Side-chain replacements in a minibinder against an acyl-CoA thioester hydrolase

The target was an acyl-CoA thioester hydrolase from Fusobacteriota, possibly a single domain of it. All structures and binding effects described here were computed, and none was measured.

Target sequence: MNKNCHTIDHRVYYNETDQMGRVYHSNYVIWMEKGRTEFIRTKKISYKSLEEDGIFLPVSDIDIKFLKAIEYDMEIKIKTILIDINRIKVKFRYEFYDKDMQILFGIGNTTNIFVDKDGIPKRVQKELMEKIRS

Starting binder, 64 residues: DDDDDEDDKEEYKGIFKRLKENYEEYKKLESKGGKPDEATLRFIKYQLKLLKGFEKFYEKYLKK

Modelled complex:
């Protein structure tokens, strides 16, 4: 098993699409959030448990490359890849595939920073960084 | 660890600079388009919160 990536499934619903049946690009942001949330859960960590400890992971930087349109009722796979982590930030790559992983619809990247509940940066303990890296 | 602190300070400064640049770009996109959807508005709101948090952090920790 590749510890540095995790893939989730998603079916595109009507409310994610315009009148032409094409996905609103802002839904990629929501899908990336789902992907990294489930990635972190594979490390036996939940965002809720981090937040109970006063640690939040908002996006500081995001980019998306749209390669092929995603449409209503498609089944897609969202692959989240851990690119880098230190005590102050986490970088993720996201790849959006069809259900058979034969067609790449898009590529996303986020940088997430560790902050407190007020958005003030905090340097996390090495133990947390290593757990996510594992 | 003191060396890590100085490297972290420089990395935080870079993040702060990029947050400011990105926020300005998001504002330009907003002014050109029609009505942004809720996901876009939520993302912009969180970016502003981050900028405010970094401003406090910068004044307290990085300027010194």
């Amino acid at each position: 098993m590749n510890k540095n990536c995790h893939t989730i499934d998603h079916r595109v619903y009507y409310n994610e699409t315009d009148q032409m049946g094409r996905v609103y690009h802002s839904n990629y942001v929501i899908w990336m959030e789902k992907g990294r949330t489930e990635f972190i859960r594979t490390k036996k960590i939940s965002y809720k448990s981090l937040e109970e400890d006063g640690i939040f992971l908002p996006v500081s930087d995001i980019d998306i490359k749209f390669l092929k349109a995603i449409e209503y009722d498609m089944e897609i796979k969202i692959k989240t890849i851990l690119i880098d982590i230190n005590r102050i930030k986490v970088k993720f790559r996201y790849e959006f595939y069809d259900k058979d992983m034969q067609i790449l619809f898009g590529i996303g990247n986020t940088t997430n920073i560790f902050v407190d509940k007020d958005g003030i940066p905090k340097r996390v303990q090495k133990e947390l960084m290593e757990k996510i890296r594992s | 660890d003191d060396d890590d602190d100085e490297d972290d300070k420089e990395e935080y400064k870079g993040i702060f600079k990029r947050l400011k640049e990105n926020y300005e770009e998001y504002k330009k996109l907003e002014s050109k388009g029609g009505k942004p959807d809720e996901a876009t508005l939520r993302f912009i709101k969180y970016q502003l919160k981050l900028l405010k948090g970094f401003e406090k952090f910068y004044e307290k920790y990085l300027k010194k």

The binder laid two helices against the target. On helix 1, D4, D5 and D8 formed salt bridges with target R123, while residues from E11 to N22 reached from target N86 and I88 to the strand carrying S60 and D61. Helix 2 ran from target I30, past V59 and I113, to the loop holding I120 and P121. Each mutant was compared with the parent sequence, meaning the best design up to that point, and all replacements were in the binder.

1. E11N replaced a helix 1 glutamate that hydrogen-bonded to target N86, lay against I88 and formed a salt bridge with K89. The mutant came out behind in the prediction. Asparagine still touched I88 and hydrogen-bonded to K89, but the salt bridge and the N86 bond were gone, suggesting that glutamate's charge and reach were useful here.

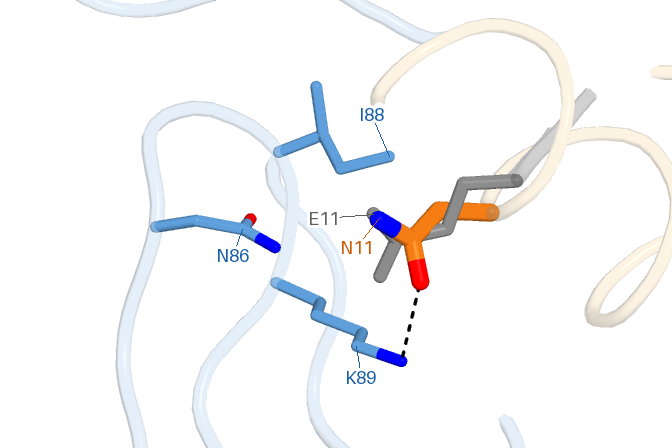
E11N, with the old side chain in gray, the new one in orange and target N86, I88 and K89 in blue. Throughout, dashed lines are the polar contacts of just the one model drawn; the text goes by what most predictions agree on, which may be fewer bonds.

2. F54M exchanged a helix 2 ring that rested on target I113 and P121. Predicted binding was essentially unchanged. Methionine kept only the P121 contact, while binder D1 picked up target R87 and R123. A flexible hydrophobic chain seemed an adequate substitute, but the parent sequence stayed.

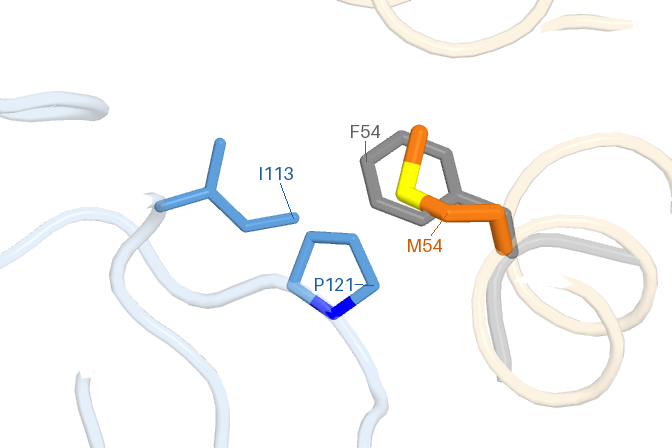
F54M beside target I113 and P121.

3. N22T altered a helix 1 asparagine that hydrogen-bonded to target D61. The result was a predicted gain, and T22 entered the parent sequence. Threonine sat against D61 without that bond, while binder I15 reached target K89 and binder Q47 bonded to the backbone of target S60. A small resettling of the interface may have supplied the benefit.

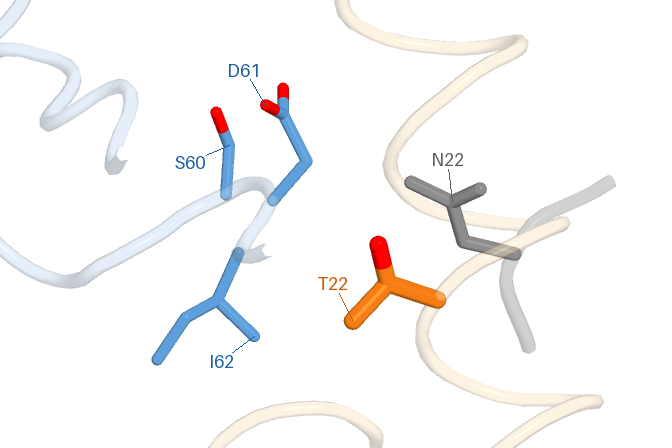
N22T with target S60, D61 and I62.

4. L19A trimmed a helix 1 leucine in contact with target S60. The mutant drew level in the prediction and was not kept. Alanine still met S60, and binder T22 bonded to the backbone of target I62, so leucine's bulk appeared dispensable.

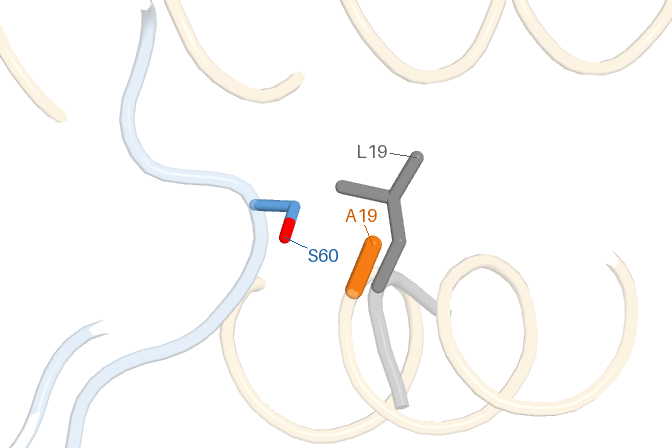
L19A next to target S60.

5. R18Q replaced a helix 1 arginine that formed a salt bridge with target D61, although it also lay near the positive target K91. The predicted loss was large. Glutamine touched and hydrogen-bonded to D61, but could not pair charges with it. The salt bridge apparently outweighed any repulsion from K91.

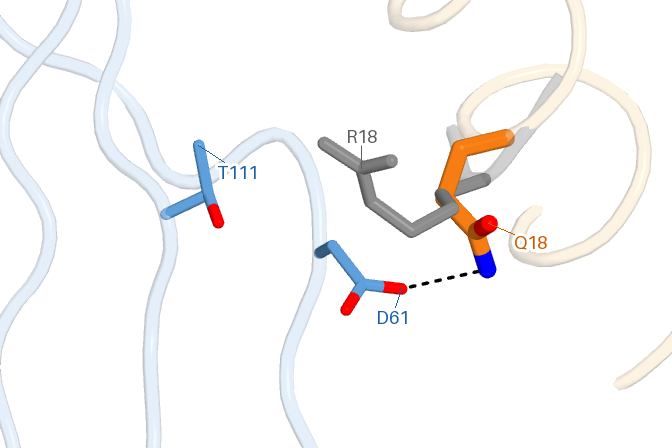
R18Q with target D61 and T111.

6. D8S changed a helix 1 aspartate that touched target I88 and paired with R123. The predicted effect was neutral, and the parent sequence stood. Serine only grazed those residues, and binder D4 also lost its bridge to R123. These charge pairs probably contributed little, as is common where water competes for them.

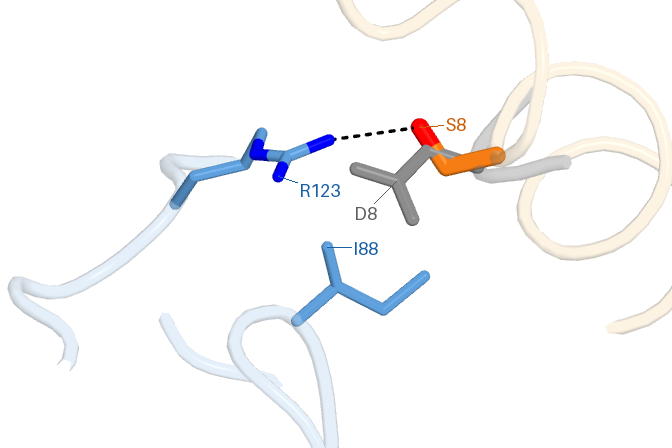
D8S near target I88 and R123.

7. R18N put a short amide in place of the arginine paired with target D61. This was a far poorer predicted binder. It had no reliable bound arrangement, so new contacts could not be assigned, but loss of the positive charge would account for both this result and R18Q.

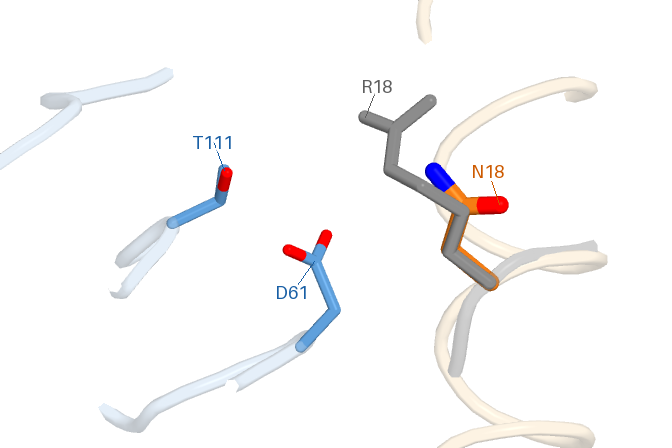
R18N with target D61 and T111.

8. F57L replaced a helix 2 ring that covered target I120 and P121. The mutant came out far behind in the prediction. Leucine held only P121, and although binder K56 now touched I120, several helix 1 contacts disappeared. The broad ring was probably needed to span both loop residues.

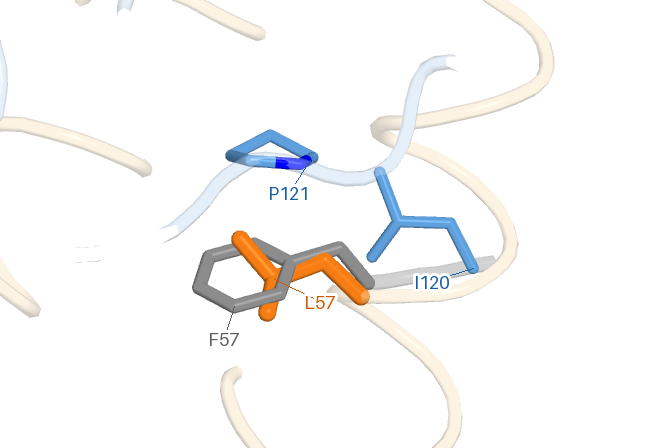
F57L beside target I120 and P121.

9. I15K swapped a helix 1 isoleucine nestled against target K89 and I113. The predicted effect was strongly negative, and the binder could not be placed with confidence. A positive charge was likely unwelcome between a hydrophobic side chain and another lysine.

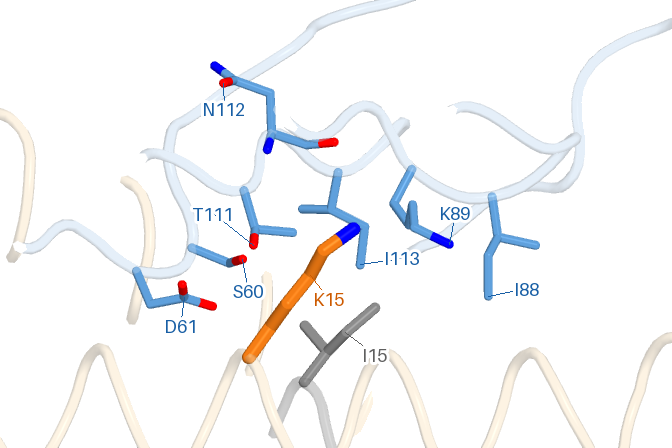
I15K laid onto the earlier design's pose, among target residues including I88, K89 and I113.

10. F43E substituted an acid for the helix 2 phenylalanine lying on target V59 and I62. A large predicted loss followed, with no dependable model of the complex. Glutamate presumably gave up hydrophobic contact while bringing a charge to a surface that could not compensate for its lost water.

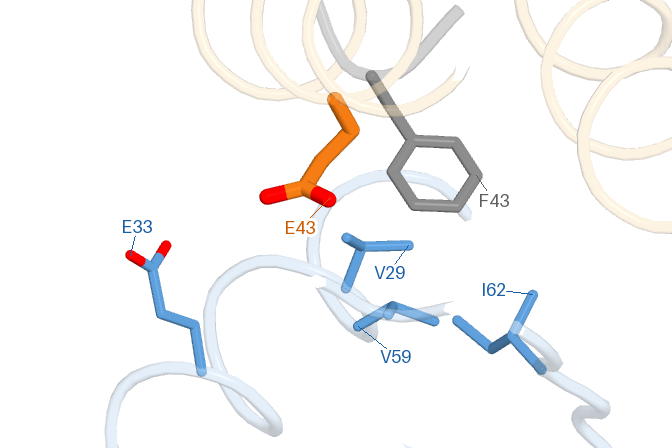
F43E with target V29, E33, V59 and I62.

11. Y12V shortened a helix 1 tyrosine that contacted target I88, I113 and P121. The mutant was a much poorer predicted binder. Valine merely brushed I88, and binder L50 lost hold of target S60 and I113. The ring seemed to fill space that valine could not, perhaps helping to seat helix 2 as well.

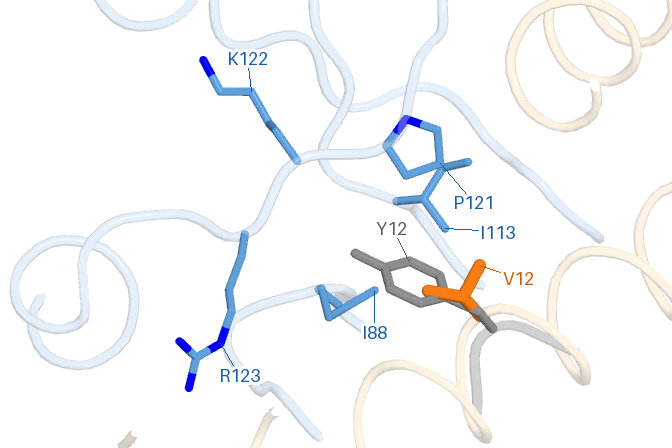
Y12V with target I88, I113, P121, K122 and R123.

12. D8V+Y12Q changed both the aspartate beside target I88 and R123 and the tyrosine on target I88, I113 and P121. The pair came out behind in the prediction. Valine lay against I88 and R123, whereas glutamine scarcely reached I88 and P121. The earlier single replacements pointed to the missing ring as the likelier cause, though this mutant did not separate the two.

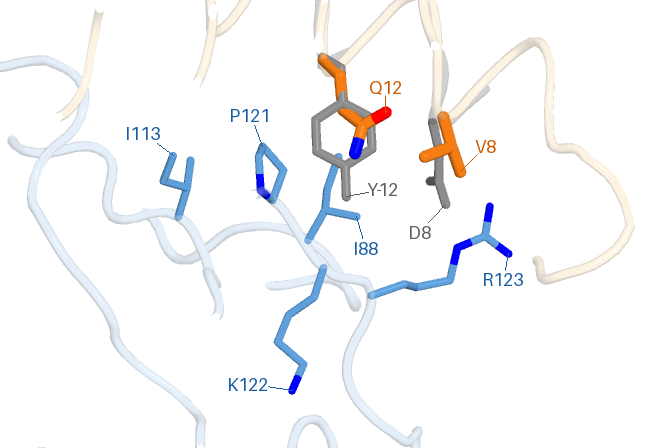
D8V+Y12Q among target residues including I88, I113, P121 and R123.

13. Q47M+F54L replaced two helix 2 residues, a glutamine bonded to the backbone of target S60 and the ring on target I113 and P121. The predicted effect was negative. Methionine lost the bond and only skimmed target V59, while leucine kept both of the ring's partners. The missing bond, a poorer fit by leucine, or both could have been responsible.

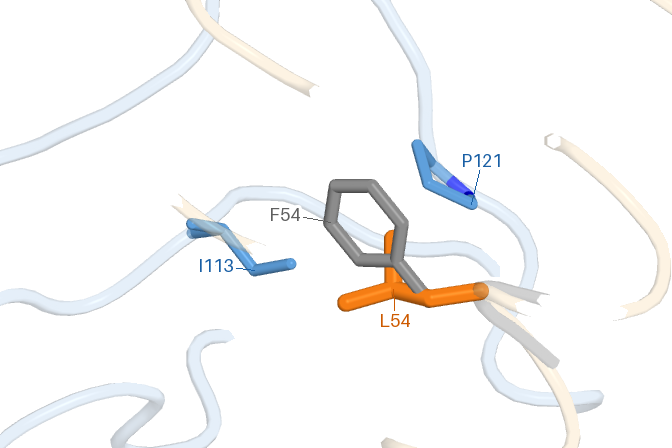
F54L beside target I113 and P121.

14. L29K changed a helix 1 leucine that had no lasting contact with the target. The mutant came out ahead in the prediction and became the parent sequence. Lysine made no lasting contact either, although binder R42 regained a salt bridge with target E33. The contacts offered no direct explanation.

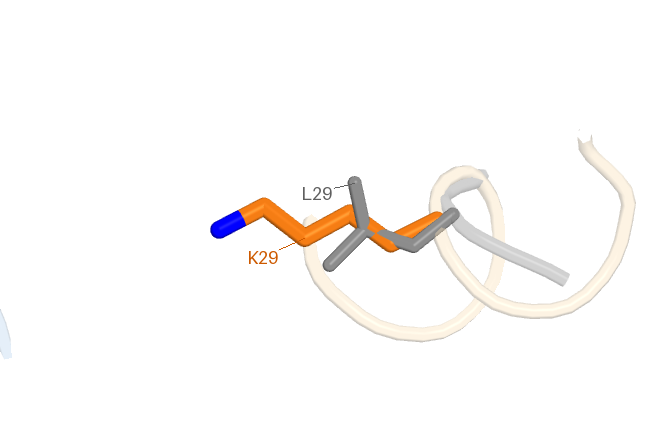
L29K, with no target residue near enough to be drawn.

15. R18Q, now in the parent sequence containing K29, again replaced the arginine paired with target D61. The outcome was a predicted loss, less severe than before. Glutamine still touched D61 and binder T22 hydrogen-bonded to it, but these neutral contacts apparently did not make up for the salt bridge.

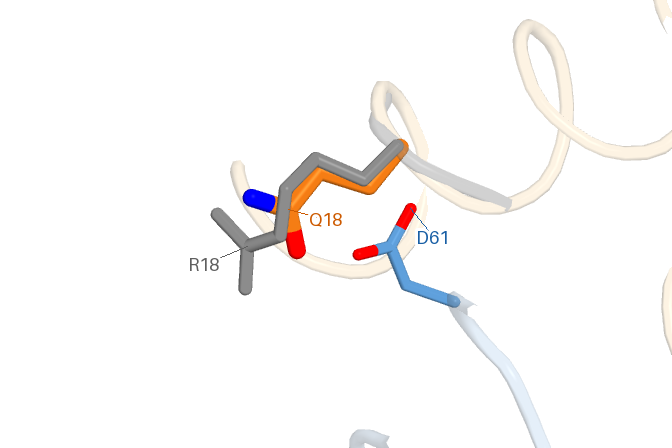
R18Q next to target D61.

16. A39I+Q47L altered a helix 2 alanine touching target S26 and I30, and a glutamine that by then only grazed target V59 and S60. This was a better predicted binder, and both replacements were carried forward. Isoleucine added target N27 to alanine's contacts, leucine hardly met V59, and the bridge from binder R42 to target E33 was lost. Fuller coverage of the target helix was a plausible reason, but neither replacement was tested alone.

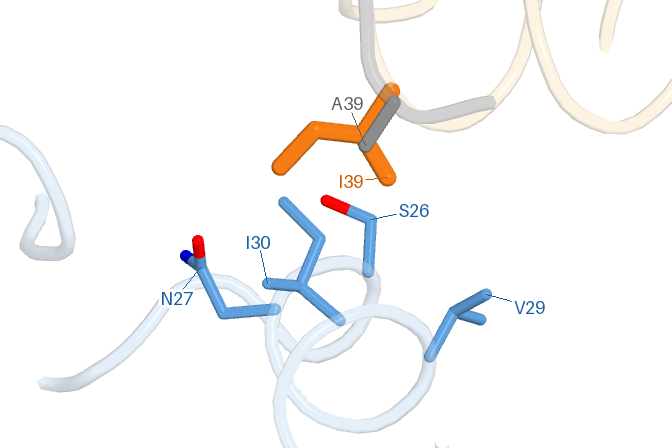
A39I with target S26, N27, V29 and I30.

17. T40L+Y61W replaced a helix 2 threonine in marginal contact with target S26 and a tyrosine with no consistent target partner. Predicted binding stayed about the same, so neither was kept. Leucine settled against S26 and tryptophan found no steady partner, suggesting that extra bulk at these edges offered little.

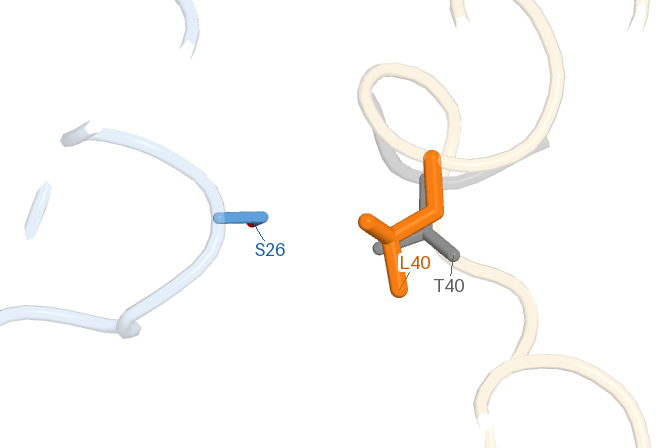
T40L beside target S26.

The best design was mutant 16, which carried N22T+L29K+A39I+Q47L. It came out far ahead of the starting design in the prediction, and its interface was modelled with confidence.

Final sequence: DDDDDEDDKEEYKGIFKRLKETYEEYKKKESKGGKPDEITLRFIKYLLKLLKGFEKFYEKYLKK

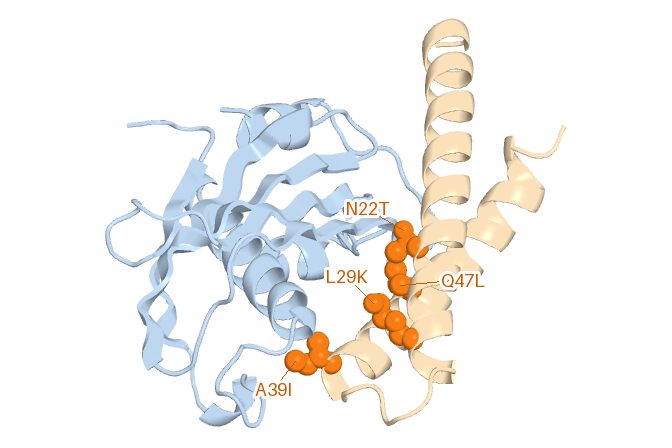
The final complex, with the target in pale blue, the binder in pale orange and side chains that differ from the start as orange spheres.

Against this target, the predictions favored a hydrophobic face spread over both helices. They preferred aromatic rings at binder Y12 for target I88, I113 and P121, at binder F43 for target V29, V59 and I62, and at binder F57 for target I120 and P121, along with a nonpolar binder I15 against target K89 and I113. Two charge pairs were also favored: binder R18 with target D61, and binder E11 with target K89. Threonine was preferred to asparagine at binder position 22, lysine to leucine at 29, and I39 with L47 as a pair.

Binder positions 8, 19 and 54 tolerated serine, alanine and methionine, respectively. The predictions argued against shrinking the rings at 12 and 57, placing lysine at 15 or glutamate at 43, and trading the charges at 11 and 18 for neutral amides.